The starting design is a nanobody (VHH) of 119 residues that sits against the strands and neighbouring loops of its target, a DUF6429 domain-containing protein. Every structure and binding verdict here comes from computation, not experiment.

Target sequence: MEKEDLKEEIKELTLMLLYLTSWKENEFGIQYLRSWKGYGFGILNELTEEDLIPGSHRSKSVMIADEGIKNARESLKQYDMTEQ

Starting design: EVQLVESGGGVVQPGGSLRLSCAASGFTISDNNMYWYRQAAGIERELIASIFREGYPKYVDSVKGRFTISRDNSENTMYLQMNSLRAEDTGLYYCATAIYRGDGRYDVWGQGTLVTVSS

Predicted starting complex, target first:
């Protein structure tokens, strides 16, 4: 497996973990997901640059954007996982 | 004192553009999610755009591609750029946020700025 291929797998798994360990917040009738930054900065920064997990360098958590949720859910299907 | 003040409303023809401003005082806008609402006569206020504290914007379908929410943290001001305006965009436009203090959450609204789209 090429070094870049492994990195892409780690990004995919990291986004799945962020989603699976996320919590819901509600403000002004909008529900959105947040998750703790428990992973390497390089991977998190790439996910943020792809607009999947908006966040700031000062926050201990990130928001998961709609496209991030979509990608995580598609990845869960590939791992034969069901979510509720 | 926490305050939000909208400005930039006016009368414009269909297809025109307006830029609304929401000047904030008493708190830092980049620490808060910020929202734009609008209210047409006889209708409940509707959320149209939000910008999360991370800078991530969201829009309702009816304004996607026409409206852009943004902010200038050095001026502590949020903006709504409205392009390709339609008659149904007529209404009173409000900005809003939630402020968190030790004992709870306090919702803050501006007074609104009027946008009229008519030929």
């Amino acid at each position: 497996m090429e070094k870049e291929d492994l990195k892409e797998e780690i990004k995919e798994l990291t986004l799945m973990l962020l989603y699976l360990t996320s919590w819901k917040e509600n403000e002004f009738g909008i529900q959105y997901l947040r998750s703790w930054k428990g992973y390497g900065f390089g991977i998190l920064n790439e996910l943020t640059e792809e607009d999947l997990i908006p966040g700031s360098h000062r926050s201990k958590s990130v928001m998961i954007a709609d496209e991030g949720i979509k990608n995580a859910r598609e990845s869960l299907k590939q791992y034969d996982m069901t979510e509720q | 004192e926490v305050q939000l003040v909208e400005s930039g409303g006016g009368v414009v023809q269909p297809g025109g553009s307006l830029r609304l401003s929401c000047a904030a005082s008493g708190f830092t806008i980049s620490d808060n999610n910020m929202y734009w609402y609008r209210q047409a006569a006889g209708i409940e206020r509707e959320l149209i755009a939000s910008i999360f504290r991370e800078g991530y914007p969201k829009y309702v379908d009816s304004v996607k591609g026409r409206f852009t929410i943004s902010r200038d943290n050095s001026e502590n001001t949020m903006y709504l750029q409205m392009n390709s305006l339609r008659a149904e965009d007529t209404g009173l436009y409000y900005c809003a946020t939630a402020i968190y203090r030790g004992d709870g959450r306090y919702d803050v609204w501006g007074q609104g700025t009027l946008v009229t789209v008519s030929s």

Residues are numbered sequentially along each chain, not by an antibody scheme. The binder's Asn33 and Tyr35 (CDR1) and Tyr100 (CDR3) hydrogen-bond to target Glu27. Next door, target Phe28 lies among CDR side chains and the framework's Tyr37 and Trp109. CDR2 covers target Pro54 and Met63 and forms salt bridges with target Arg34 and Asp66.

## Variant 1

In CDR2, Phe52 rests against target Tyr32 and Met63, while Tyr56 touches target Pro54, Met63 and Ala65 and hydrogen-bonds to the Asp66 backbone. Does the F52L+Y56R variant hold on to the target more tightly?

Result: By prediction, yes, and it becomes the current lead. The pose shifts, with Leu52 meeting target Ile30 and Arg56 forming a salt bridge with target Asp66. Tyr35 gains a hydrogen bond to the target's Glu27 backbone, and Tyr100 replaces Asn33 in bonding to target Tyr32. Arg53 escapes the like charge of target Arg34, though Glu54 loses its salt bridge there. The gain may come from this overall reseating, and neither substitution can be credited alone.

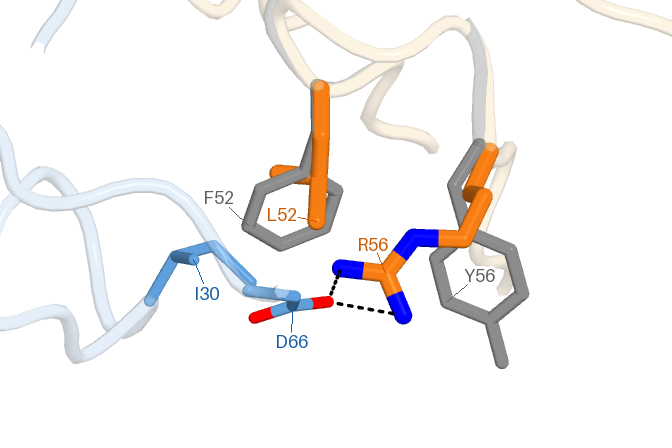
F52L+Y56R near target Ile30 and Asp66, with the old binder laid onto the new pose, old side chains gray, new ones orange and target residues blue. In every panel, a dashed line is a polar contact in that particular model; a bond that most other predictions lack is treated as absent in the text.

## Variant 2

Tyr35 hydrogen-bonds to both side chain and backbone of target Glu27, while CDR2's Glu54 only grazes target Ala65. Does Y35D+E54I make this a better binder?

Result: No, a far worse one in the prediction, with no reliable pose. Aspartate would put negative charge near target Glu27, a likely cause, although E54I may contribute.

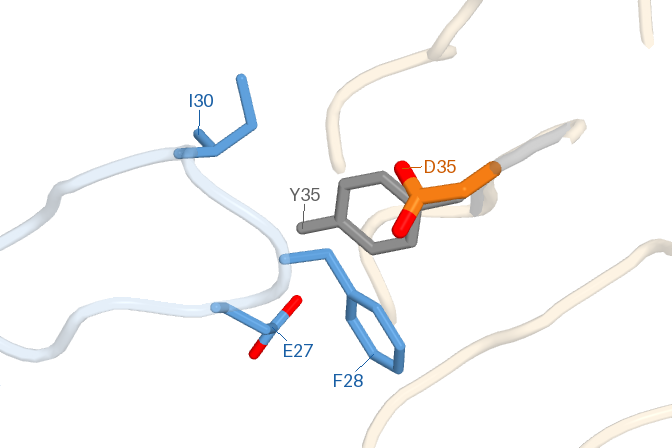
Y35D overlaid on the earlier pose, beside target Glu27, Phe28 and Ile30.

## Variant 3

Glu54 is peripheral, whereas CDR3's Arg105 forms a salt bridge with target Glu25, hydrogen-bonds to the Asn26 backbone and leans on Glu27. Is binding diminished in the E54H+R105H variant?

Result: Yes, predicted binding is diminished. His54 settles against target Asp51 and Pro54, but His105 hardly reaches Glu25, and Tyr35 loses its backbone hydrogen bond. Shorter and mostly neutral, histidine probably cannot replace arginine along this acidic stretch.

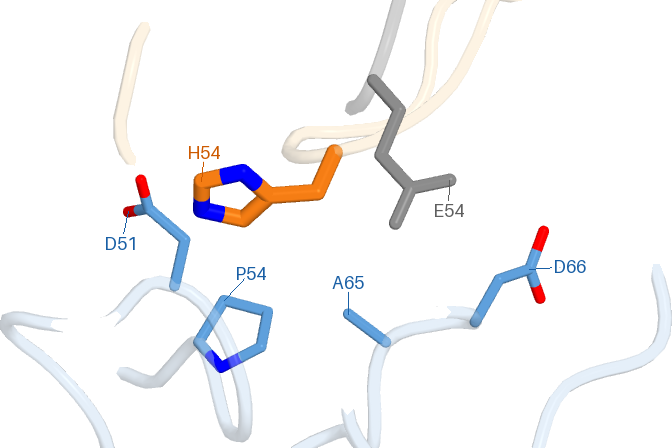
E54H with target Asp51, Pro54, Ala65 and Asp66.

## Variant 4

Besides bonding to target Glu27, Tyr35 lies against Phe28 and Ile30. Tyr100 hydrogen-bonds to target Glu27 and Tyr32 and touches Glu25 and Arg34. What is the effect of Y35W+Y100K on binding?

Result: Very unfavourable: computed binding suffers greatly, and no dependable pose emerges. Both tyrosine hydroxyls are gone, and tryptophan may be too bulky for its site.

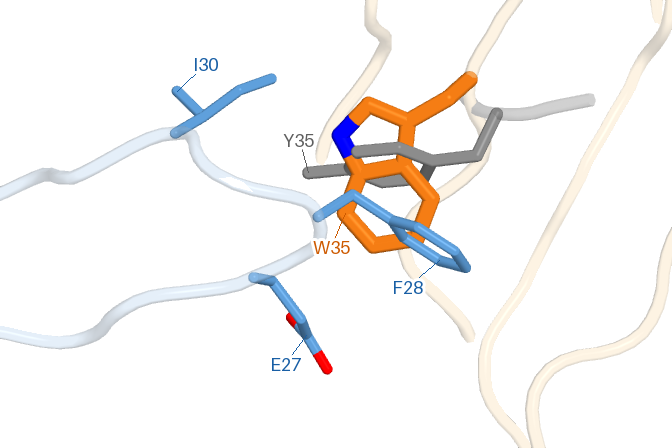
Y35W with target Glu27, Phe28 and Ile30.

## Variant 5

Tyr100 and Arg105 both engage target Glu25 and Glu27. Does the Y100A+R105K variant hold on more tightly?

Result: Seemingly not; its predicted grip loosens sharply, and its placement is uncertain. Alanine removes the ring and its hydrogen bonds, plausibly the larger loss. Lysine keeps the charge but lacks arginine's broad, hydrogen-bonding tip.

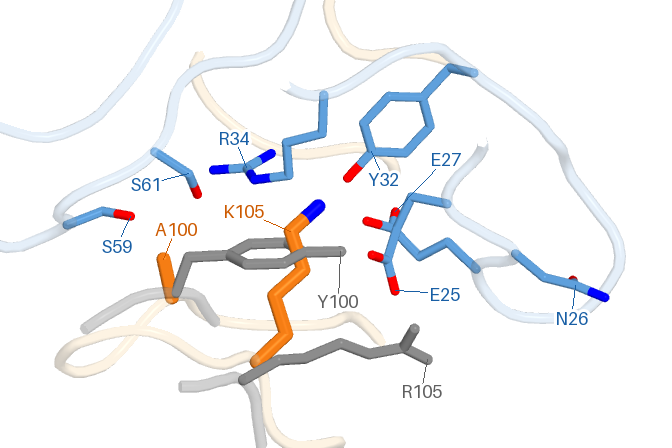
Y100A+R105K overlaid on the earlier pose, near target Glu25, Asn26, Glu27, Tyr32 and Arg34.

## Variant 6

CDR3's Thr97 just brushes target Phe28, while Tyr100 links target Glu27 and Tyr32. Does T97R+Y100W make this a better binder?

Result: No, it is predicted to be much worse and finds no convincing pose. Tryptophan is aromatic but probably cannot reproduce the hydroxyl's bonds, and a long arginine at the base of CDR3 could disturb the loop.

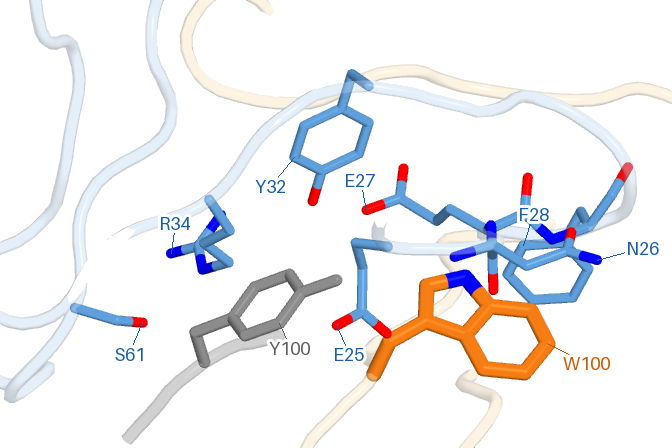
Y100W overlaid on the earlier pose, near target Glu25, Glu27, Tyr32 and Arg34.

## Variant 7

Tyr35 spans target Glu27, Phe28 and Ile30, whereas Thr97 makes only glancing contact with Phe28. Is binding diminished in the Y35K+T97V variant?

Result: Yes, modelled binding is greatly diminished, and the pose is unresolved. Valine is close to threonine in size, so suspicion falls on lysine, whose charge could suit target Glu27 but which offers no flat packing surface.

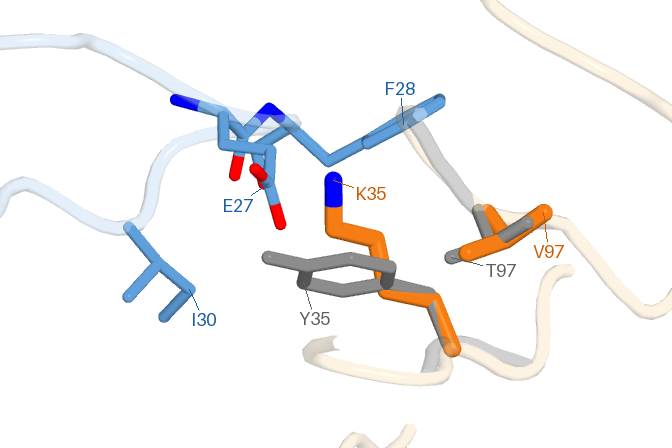
Y35K+T97V overlaid on the earlier pose, beside target Glu27, Phe28 and Ile30.

## Variant 8

Asn33 hydrogen-bonds to target Glu27, and CDR3's Ala96 sits against target Phe28. How does N33D+A96K affect binding?

Result: Unfavourably: predicted binding suffers badly, with no trustworthy pose. Aspartate turns a hydrogen-bond donor into a like charge beside target Glu27, and lysine brings length and charge to a nonpolar contact. Either could explain the loss.

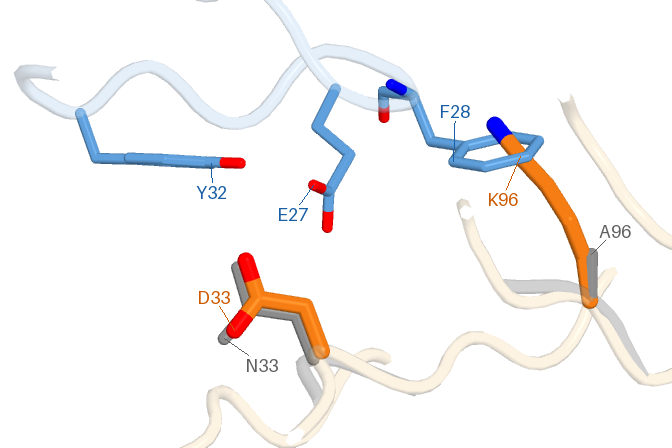
N33D+A96K overlaid on the earlier pose, with target Glu27, Phe28 and Tyr32.

## Variant 9

Asn33 and Tyr35 share target Glu27 as a hydrogen-bond partner. Does the N33Y+Y35E variant hold on more tightly?

Result: Seemingly not; its computed grip is far looser, and it cannot be placed reliably. Glutamate would be expected to repel target Glu27, while a ring at position 33 may crowd the same spot.

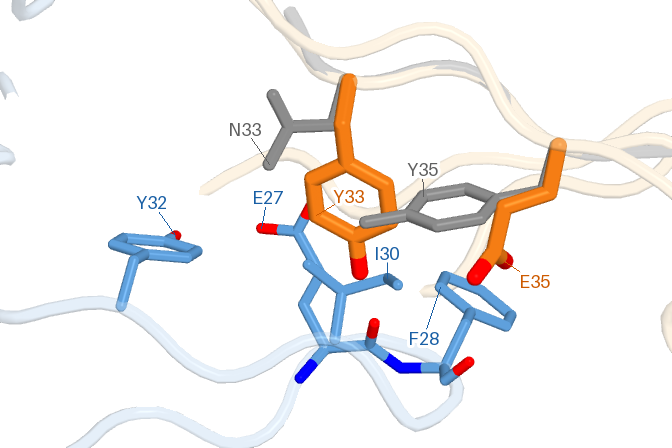
N33Y+Y35E overlaid on the earlier pose, with target Glu27, Phe28, Ile30 and Tyr32.

## Variant 10

In CDR3, Ala98 nestles against target Glu27, and Arg101 lies against target Arg58 despite their like charges. Does A98M+R101Y make this a better binder?

Result: No, a far worse one by prediction. Met98 touches target Glu27 and Phe28, Tyr101 stays on target Arg58 without the repulsion, and Arg105 shifts its packing from target Glu27 to Glu25. These contacts do not explain so large a drop, though crowding at position 98 is possible.

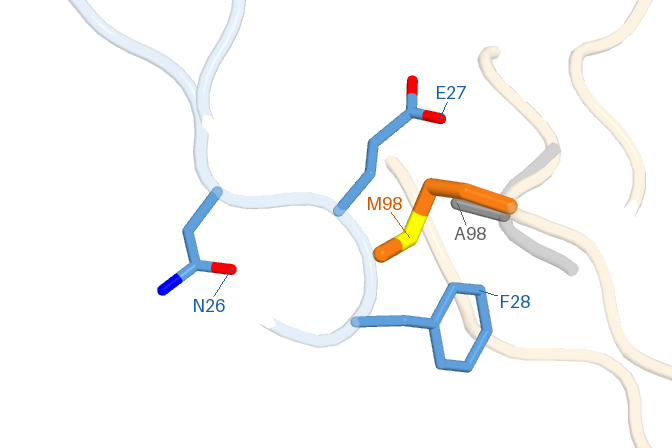
A98M with target Asn26, Glu27 and Phe28.

## Variant 11

CDR2's Ser50 skims target Ile30, and Ala98 abuts target Glu27. Is binding diminished in the S50R+A98L variant?

Result: Yes, predicted binding is severely diminished, leaving no clear pose. Both substitutions enlarge small side chains, which may keep the two surfaces from closing together.

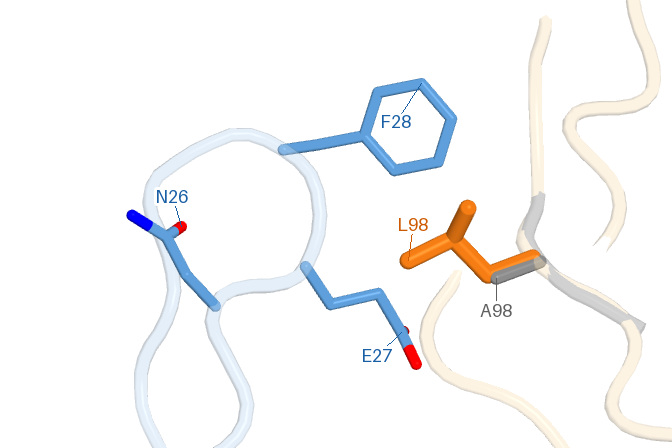
A98L overlaid on the earlier pose, beside target Asn26, Glu27 and Phe28.

## Variant 12

Ala98 touches target Glu27, while Asp107, further along CDR3, flanks target Phe28. What is the effect of A98G+D107I on binding?

Result: Strongly unfavourable: modelled binding suffers, and the pose is in doubt. Glycine removes a methyl group and may loosen the loop. Isoleucine might seem to suit a phenyl ring, but its branched shape could fit poorly here.

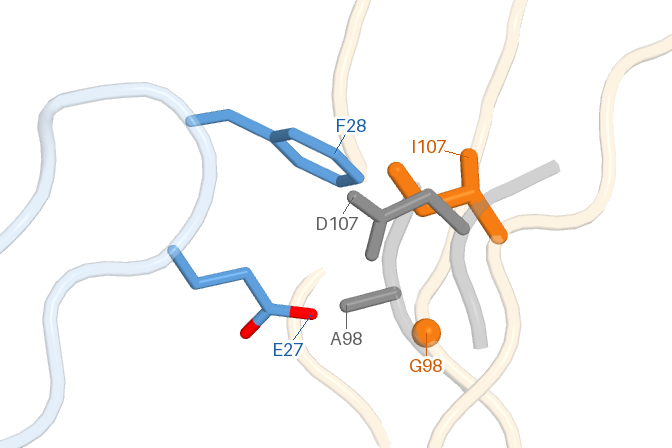
A98G+D107I with target Glu27 and Phe28.

## Variant 13

Tyr35 hydrogen-bonds to target Glu27, and Arg105 makes polar contacts with target Glu25 and Asn26. Does the Y35F+R105F variant hold on more tightly?

Result: Seemingly not; its predicted grip loosens drastically, with no credible pose. Phenylalanine side chains can make none of those bonds, suggesting that this patch needs polar partners as well as packing.

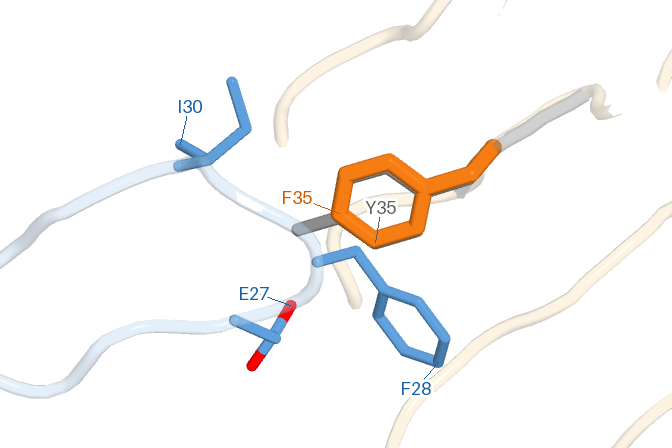
Y35F overlaid on the earlier pose, beside target Glu27, Phe28 and Ile30.

## Variant 14

Asn33 bonds to target Glu27, and Arg56 pairs with target Asp66. Does N33R+R56G make this a better binder?

Result: No, it is computed to be worse. Arg33 only brushes target Glu27, Ile30, Tyr32 and Met63, forming no salt bridge despite its charge, and Gly56 makes no lasting contact. Losing both original interactions probably accounts for the decline.

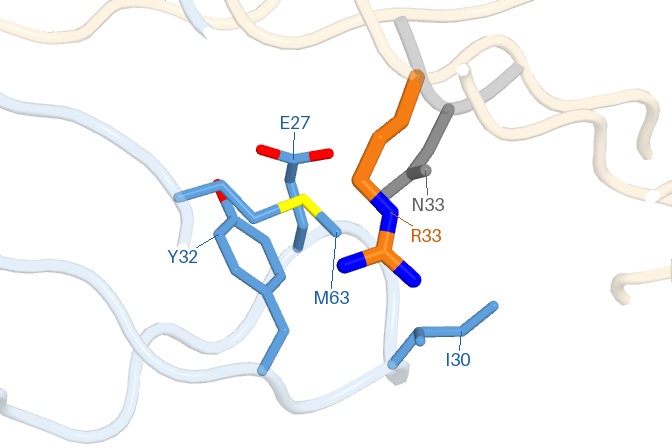
N33R with target Glu27, Ile30, Tyr32 and Met63.

## Variant 15

Glu54 and Thr97 scarcely contact target Ala65 and Phe28, respectively. Is binding diminished in the E54R+T97Y variant?

Result: Yes, greatly diminished in the prediction, and no firm pose appears. The slight original contacts do not explain this. A bulky residue at position 97 may distort CDR3, as may have happened with T97R.

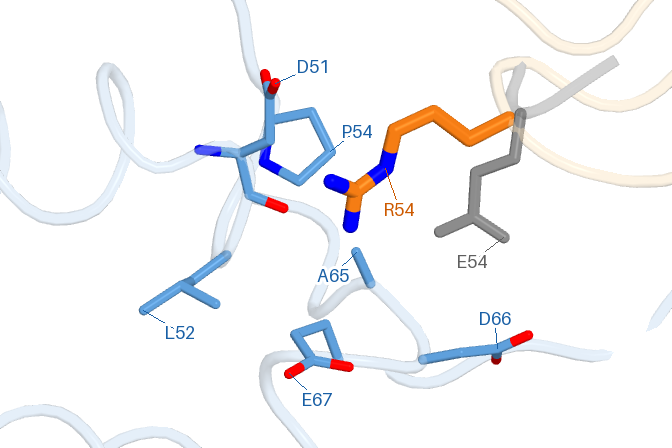
E54R overlaid on the earlier pose, near target Asp51, Pro54, Ala65, Asp66 and Glu67.

## Variant 16

Arg56 faces an opposite charge in target Asp66, and Arg101 a like charge in target Arg58. How does R56Y+R101Q affect binding?

Result: Unfavourably: expected binding suffers heavily, without a settled pose. Restoring tyrosine forfeits the salt bridge. Arg101 may also be more useful than its charge suggests, since both variants replacing it fare badly, though neither isolates it.

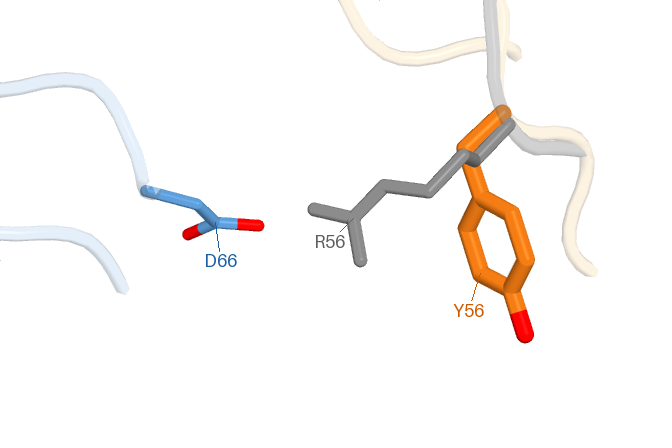
R56Y overlaid on the earlier pose, beside target Asp66.

## Variant 17

CDR2's Lys58 grazes target Ile30, and CDR3's Asp103 rests on target Trp36. Does the K58I+D103Q variant hold on more tightly?

Result: Seemingly yes; predicted binding improves, and it becomes the current lead. Ile58 and Gln103 keep the same partners, so the contacts do not explain the gain. Uncharged side chains may simply be easier to shield from water beside these largely nonpolar residues.

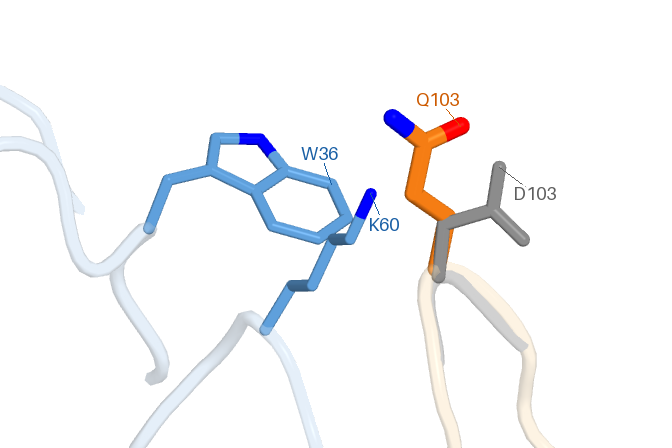
D103Q with target Trp36 and Lys60.

## The resulting design

The best design carries F52L+Y56R+K58I+D103Q. It is predicted to bind far better than the start, with moderate confidence in the modelled interface.

Final design: EVQLVESGGGVVQPGGSLRLSCAASGFTISDNNMYWYRQAAGIERELIASILREGRPIYVDSVKGRFTISRDNSENTMYLQMNSLRAEDTGLYYCATAIYRGQGRYDVWGQGTLVTVSS

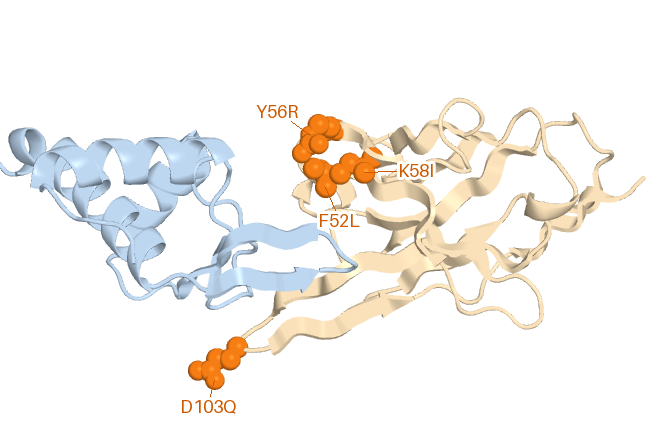
The final complex, target pale blue and binder pale orange, with the side chains of F52L+Y56R+K58I+D103Q as orange spheres.

## What does this target want from a binder?

The predictions favour a binder built around target Glu27 and Phe28. The glutamate takes neutral hydrogen-bond donors from binder Asn33, Tyr35 and Tyr100, with little Ala98 alongside and Arg105 pairing with nearby target Glu25. The phenyl ring is cradled by binder Tyr35, Tyr37, Ala96, Asp107 and Trp109.

Around this core, they favour Leu52 against target Ile30 together with Arg56, and the uncharged pair Ile58 and Gln103. Arg56's salt bridge is not among the final model's contacts, so its role is uncertain. In that model, Arg53 pairs with target Asp51, and Gly102 makes backbone hydrogen bonds with target Arg58 and Lys60.

The predictions argue against replacing Tyr35 or Tyr100, even with other aromatics, putting acids near target Glu27, giving up Asn33 or Arg105, adding bulk at binder positions 96 to 98, or trimming Ala98 to glycine. Because every variant changes two residues, each single-position preference remains an inference.